# Designing a minibinder for an Arthrobacter antitoxin protein

The target is an Antitoxin Xre/MbcA/ParS-like toxin-binding domain-containing protein from Arthrobacter.

Target sequence: MKSGSARVTLEATAHPEAHSRSVRAACARWRAIELEFGLLSAAEVDLLLGPGWPPAGCLAAERRILGVATKAGRVLYPGFQFDREARTVRPVIAEVARISLSAGWKDRHILQWLCAPNGYLHGERPVDVLDDREHLLAAANADLEALW

Starting binder sequence: MTEKEQFKAKIRAVITNADEFPPAMALHRAMKEKSKTMPLDELKAFAQQKADEFEAQGVYQLSNGLRKVLAQ

Here is the predicted structure of the unmutated complex.
């Protein structure tokens, strides 16, 4: 049984039938992220990075990684934020987080934005161009800015 | 703060508090584009149109949020 993704929840709406469709759609989106990238527990992040890195909770508090809370209150971290070969956190995550959180977006929005085709990236997903810092940050600034 | 700026701020709050990301992002992009050229009364009419569209799509969190702002 795969961990975590089916348990990421949305706030209930005022309409029960819309709530059911909304919950199923959100679960499907998080399940897709889990299948493609994994959703890592704090312990799994710590093991991945090793003892030279702050704990996952500290990294999250510093906005260096982004997480999504399960219904049980545990936080899971999509795996695309890490370079598994180098055993590092991708620094561009913090940069995208800074832009997005200052505009009021929540971690769950930013993580979903990273996984969605983006017109500023000519249809590519931000997660597929994480190594193209210049274009990724330009897309984040253009798309997520709330100065309107 | 102008009345238009107050209205836009309330809409941004509806967007960033929404749980359904694709519709929230679509609303964000549409509002960003339209607010550049539309005066407040036209922007309110546009927001009403979006609320009707979201309701038809079953995206009730956004439609209800927009209608609440428009009723103020």
């Amino acid at each position: 049984m795969k961990s975590g993704s089916a348990r990421v929840t949305l706030e209930a709406t005022a309409h029960p039938e819309a709530h059911s469709r909304s919950v199923r759609a959100a679960c499907a989106r998080w399940r897709a992220i889990e299948l493609e990238f994994g959703l890592l527990s704090a312990a799994e992040v710590d093991l991945l990075l090793g003892p030279g890195w702050p704990p996952a909770g500290c990294l999250a508090a510093e906005r260096r990684i982004l997480g999504v809370a399960t219904k049980a209150g545990r936080v899971l971290y999509p795996g695309f934020q890490f370079d598994r070969e180098a055993r590092t956190v991708r620094p561009v995550i913090a940069e995208v987080a800074r832009i997005s959180l200052s505009a009021g977006w929540k971690d769950r929005h930013i993580l979903q934005w990273l996984c969605a085709p983006n017109g500023y990236l000519h249809g590519e997903r931000p997660v597929d161009v994480l190594d193209d810092r210049e274009h990724l940050l330009a897309a984040a600034n253009a798309d997520l800015e709330a100065l309107w | 703060m102008t009345e238009k700026e107050q209205f836009k701020a309330k809409i941004r709050a509806v967007i960033t508090n929404a749980d359904e990301f694709p519709p929230a992002m679509a609303l964000h992009r549409a509002m960003k584009e339209k607010s550049k050229t539309m005066p407040l009364d036209e922007l309110k009419a546009f927001a009403q149109q979006k609320a009707d569209e979201f309701e038809a799509q079953g995206v009730y969190q956004l439609s209800n949020g927009l209608r609440k702002v428009l009723a103020q």

All structures and binding outcomes here are computed predictions, with no assay behind them.

## Helix 2 and the target's H109 and W113

The first candidate, F21D, likely makes the binder far looser than the incumbent, our best design so far and at present the starting sequence. Binder F21 rests against the target's H109, Q112 and W113. Aspartate hydrogen-bonds to H109 and still touches Q112, but loses W113. A small charged group is presumably a poor substitute for a ring on this largely aromatic surface.

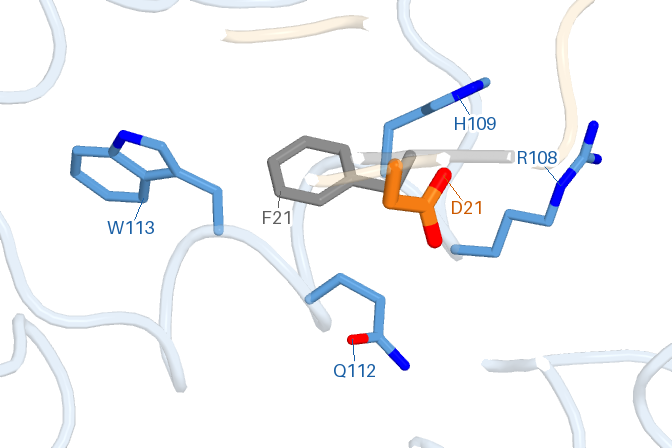
Binder swap F21D beside target R108, H109, Q112 and W113, with the old side chain gray, the new one orange and target residues blue. Only one of the repeated predictions is pictured each time, with dashes for its possible hydrogen bonds; the text follows the consensus of the predictions, so the two can differ.

In the M25F variant, the predicted bond with the target is weaker than in the incumbent. Binder M25 touches the target's W105 and D143, while phenylalanine meets W105, H109, W113 and L144. However, the binder shifts, and its F21 comes away from W113. The rigid ring may gain its contacts at a neighbor's expense.

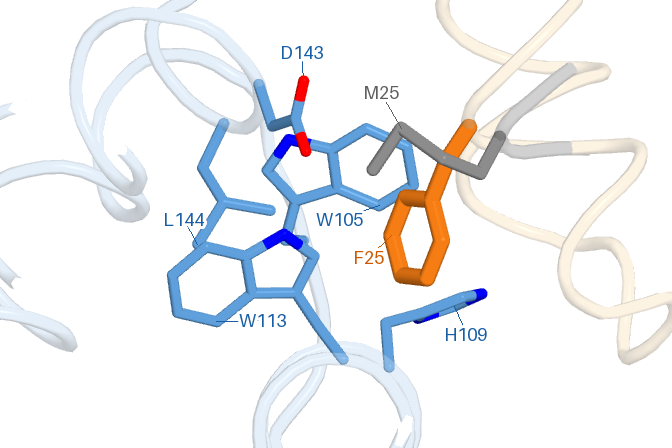
M25F with target W105, H109, W113, D143 and L144.

## Helix 3 and the surroundings of target W148

Next, A47I versus the incumbent: the variant is predicted to bind tighter. Neither side chain at this helix 3 position keeps contact with the target. Elsewhere, binder D19 gains a backbone hydrogen bond with target R29 and binder Y60 bonds to target R21, while binder E20 loses its bond to target S22. Isoleucine may steady the binder's fold, though the contacts do not establish a cause. A47I is carried forward.

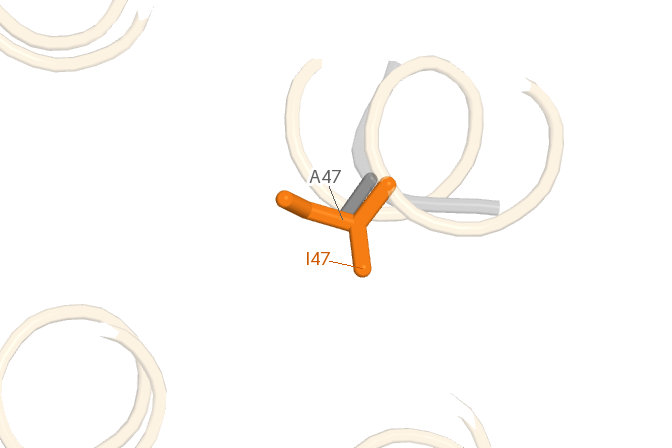
A47I, with no target residue near enough to draw.

The M31G variant's affinity probably sinks below the incumbent's. Binder M31, in helix 2, lies against target W148, which glycine scarcely reaches. Binder S35 and I47 now touch that tryptophan, but H28 loses its hydrogen bond to it and K32 loses contact. Removing the side chain plausibly loosens the cradle around W148, and glycine also tends to destabilize helices.

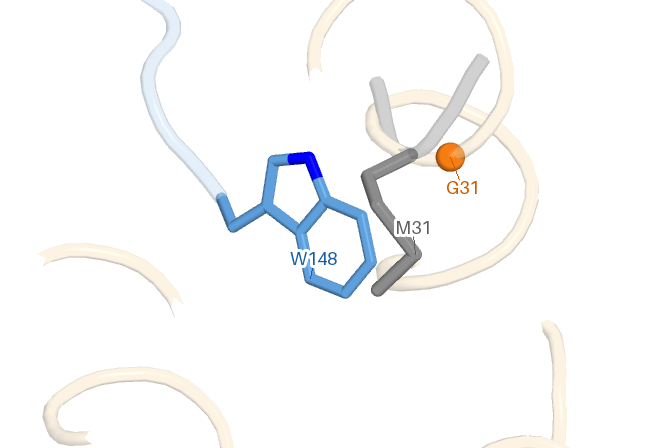
M31G with target W148.

## Helices 1 and 2 along the target's face

K8F/T16S/P22A/R29N likely makes a far looser binder than the incumbent. In helix 1, F8 touches target W148 as lysine did. S16 stays against target G104 and W105, trading a backbone hydrogen bond with K106 for bonds with G104 and H109. In helix 2, A22 gives up proline's contact with target R29, and N29 loses the salt bridge to target D143. That bridge is a reasonable suspect, but four simultaneous swaps prevent a verdict.

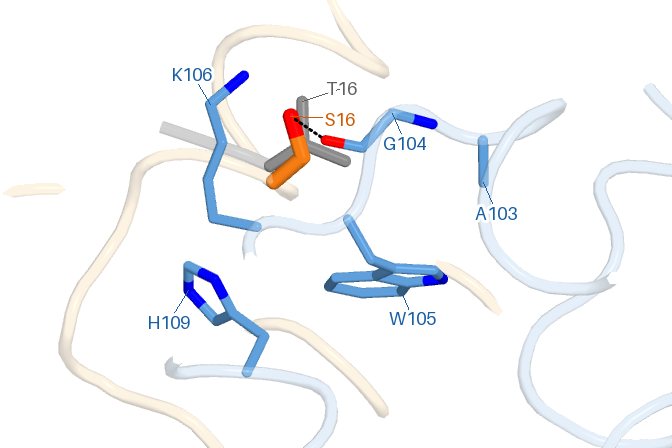
T16S with target A103, G104, W105, K106 and H109.

With R29H alone, the modelled bond with the target is weaker than the incumbent's. Histidine touches target D143 and hydrogen-bonds to it, but the salt bridge is gone. Since other contacts hold, we can infer that arginine's long, positively charged side chain suits this carboxylate better than a short, mostly neutral ring.

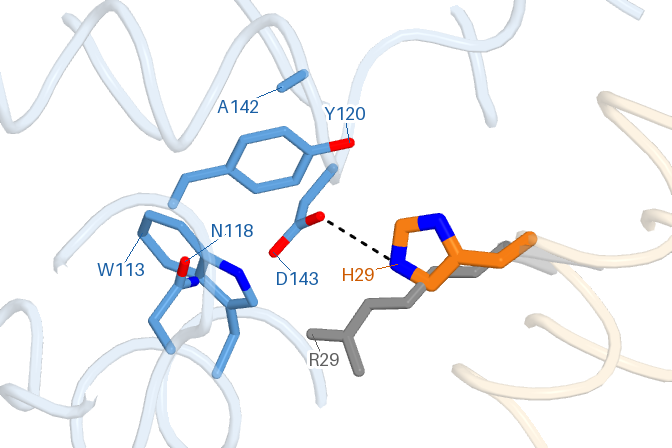
R29H with target W113, N118, Y120, A142 and D143.

Now I15E/P22D/H28V/Y60E versus the incumbent: the variant is predicted to bind far more weakly. It has no reliable placement on the target, so we can read only the old contacts. Binder I15 and H28 both touch target W105, I15 also meets W148, and H28 hydrogen-bonds to W148 and the D143 backbone. Binder P22 meets target R29, and binder Y60 meets target H15, A18 and R21. Putting charge against tryptophans and removing hydrogen bonds could both be costly, but no swap is isolated.

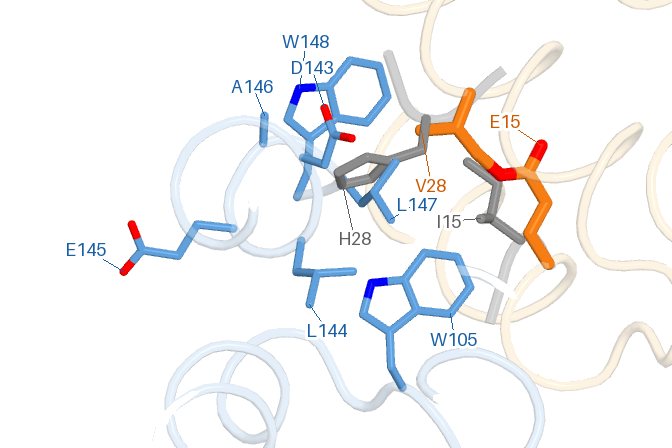
H28V and I15E with target W105, D143, L144, E145, A146, L147 and W148.

## The target's C-terminal tryptophan

The R12Y variant's affinity probably falls below the incumbent's. From helix 1, binder R12 lies along target W148 and hydrogen-bonds to its backbone. Tyrosine still touches W148 and adds target A103 and A146, but its hydrogen bond goes to the A103 backbone instead. Binder Y60 also loses its bond to target R21. The bond to the end of the target chain may be worth more than the added surface.

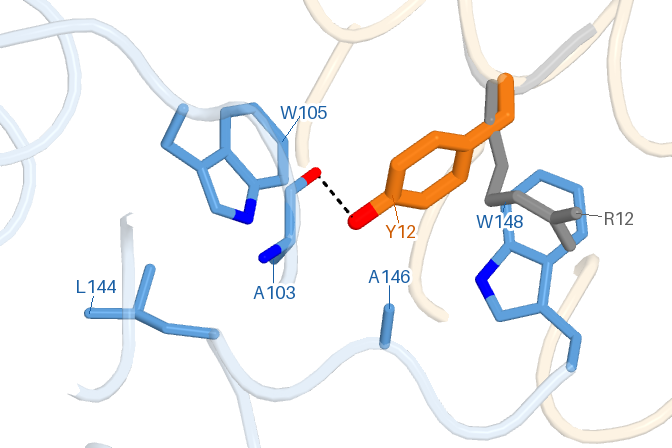
R12Y with target A103, W105, L144, A146 and W148.

M31H likely leaves the binder looser than the incumbent. Histidine touches target W148 just as methionine does, yet binder R12 and H28 lose their hydrogen bonds to that residue and I15 loses contact with it. As with glycine, the damage appears among the neighbors, suggesting that methionine helps seat the tryptophan for them.

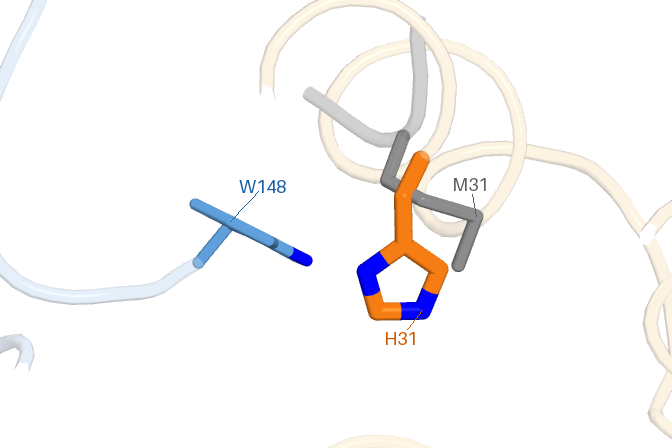
M31H with target W148.

In the I11L variant, the computed bond with the target is stronger than in the incumbent. Binder I11, in helix 1, only grazes target W148, whereas leucine settles against it. Binder M25 gains target L144, and K32 and K36 gain hydrogen bonds to the backbones of target D143 and L147, although H28 lies less closely against W148. Branching farther from the backbone may give leucine a better reach. I11L joins A47I in the incumbent.

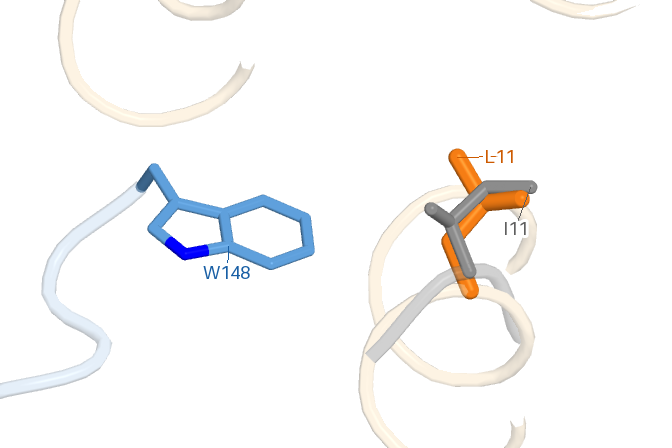
I11L with target W148.

Then M31I versus the incumbent: the variant is expected to bind more weakly. Isoleucine keeps the contact with target W148, and binder H28 regains its own, but the new hydrogen bonds from K32 and K36 vanish. Greasiness alone is evidently insufficient. All three replacements are consistent with a need for methionine's long, flexible shape.

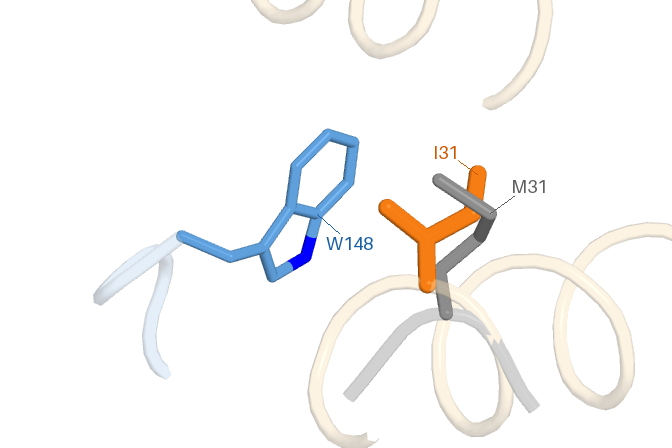
M31I with target W148.

## Helix 2 and the target's W105 and R29

The L11I/P22Y/A24L/Y60D variant's affinity probably rises above the incumbent's. Binder L24 reaches target W105 and H109, where alanine made no lasting contact, and Y22 adds target A116 to proline's contact with target R29. Position 11 reverts to isoleucine and again only brushes W148. D60, in helix 4, leaves target A18 and skims S20 and S22, while binder E20 regains its bond to S22. Filling space beside the aromatic residues is an appealing explanation, but credit belongs to the set. All four swaps are carried forward.

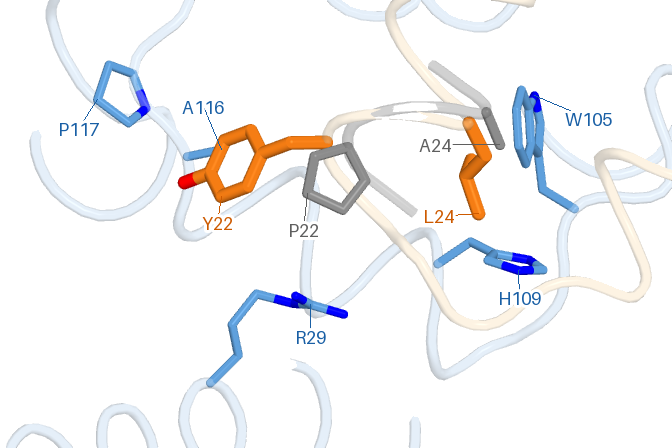
P22Y and A24L with target R29, W105, H109, A116 and P117.

I11M/L24F/H28R/R29A likely makes the binder far looser than the incumbent. Binder M11 has no lasting target contact, and F24 keeps leucine's partners. R28 touches target W105 and L147 but lacks histidine's hydrogen bonds to D143 and W148, and A29 cannot bridge to D143. The binder shifts, pulling its I15 off W105. Losing both links to D143 may be the main cost, though the swaps cannot be separated.

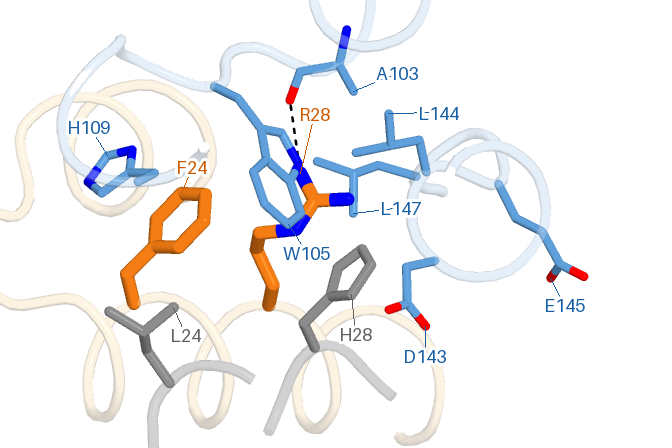
H28R and L24F with target A103, W105, H109, D143, L144, E145 and L147.

In the Y22D variant, the predicted bond with the target is about as strong as in the incumbent. Tyrosine's contacts with target R29 and A116 give way to a salt bridge with that arginine. Binder D19 loses its backbone bond with target R29 and gains a bond to target S5. A ring and a negative charge seem to be comparable ways of engaging the arginine. The incumbent keeps Y22.

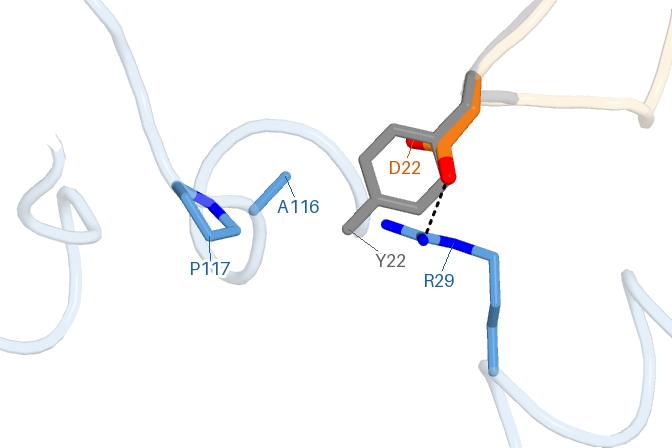
Y22D with target R29, A116 and P117.

## Around the target's tryptophans and charged residues

Consider I15F versus the incumbent: the variant is predicted to bind more weakly. Phenylalanine keeps isoleucine's contacts with target W105 and W148 and adds L147. Just along helix 1, however, binder T16 leaves target G104, and both T16 and N17 lose hydrogen bonds with target K106. The larger ring may lever the helix end away from this target loop.

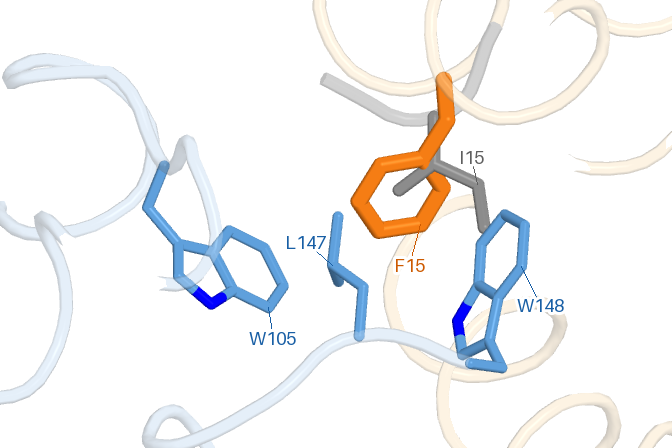
I15F with target W105, L147 and W148.

The K8R/Y22R/R29K/Q57W variant's affinity probably drops below the incumbent's. Binder R8 still touches target W148, and K29 preserves the salt bridge to target D143. R22 loses target R29 and A116, perhaps through repulsion between the arginines, and W57 loses the backbone hydrogen bond that Q57 makes with target R21. Keeping a positive charge at 29 does not ensure that the set succeeds, and no single swap can be blamed.

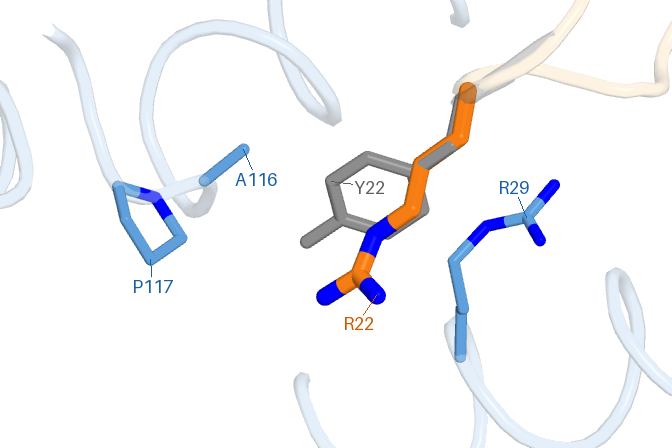
Y22R with target R29, A116 and P117.

M25Y/R29E/S35Y/D60N likely makes a far looser binder than the incumbent. Binder Y25 leaves target W105 for W113 and D143, hydrogen-bonding to the latter, while binder L24 loses target H109. Y35 makes fuller contact with target W148 than serine, and N60 merely grazes target H19. E29 replaces the salt bridge with a negative charge next to target D143. Repulsion there and a ring at 25 are both plausible costs, in line with the earlier single swaps.

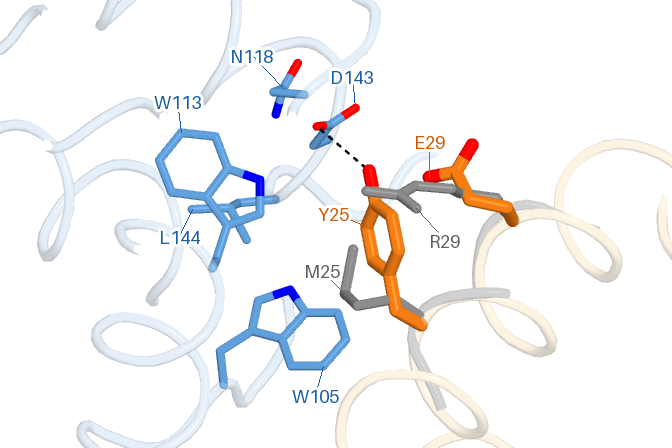
M25Y and R29E with target W105, W113, N118, D143 and L144.

## What the target asks of a binder

The best design overall carries P22Y/A24L/A47I/Y60D. It is predicted to bind far better than the start, with a confidently modelled interface.

Final binder sequence: MTEKEQFKAKIRAVITNADEFYPLMALHRAMKEKSKTMPLDELKAFIQQKADEFEAQGVDQLSNGLRKVLAQ

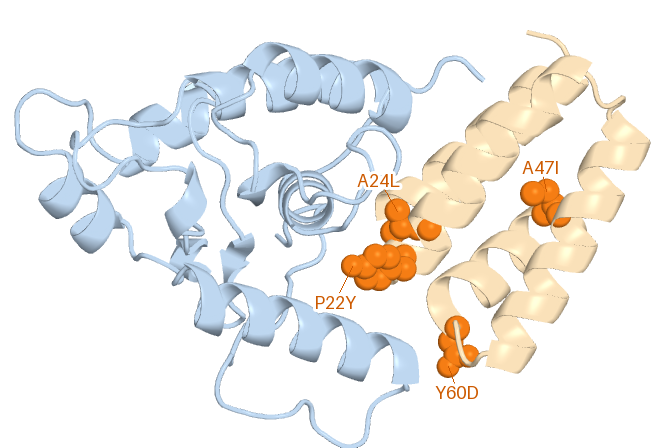
The final complex, with the target pale blue, the binder pale orange and side chains that differ from the start as orange spheres.

The predictions favor a snug enclosure for the target's tryptophans. Around target W148, they prefer arginine at binder position 12, a compact hydrophobic residue at 15 and methionine at 31. Binder H28 touches target W105 and hydrogen-bonds to W148 and the D143 backbone, though it is only ever replaced in groups. Leucine at 11 helps as a single swap, but the best design does without it.

Along helix 2, the predictions favor phenylalanine at 21 against target H109 and W113, flexible methionine at 25, and arginine at 29 opposite target D143. Position 22 accepts tyrosine or aspartate beside target R29. Leucine at 24 and aspartate at 60 are supported only as part of a set, while isoleucine at 47 appears to help indirectly.

The predictions disfavor rings at 12, 15 and 25, aspartate at 21, and losing methionine at 31 or the positive charge at 29. They also warn, less directly, against placing like charges beside target D143 or R29. Above all, they disfavor swaps that add local contacts while breaking the hydrogen bonds that neighboring binder residues make with target K106 and W148.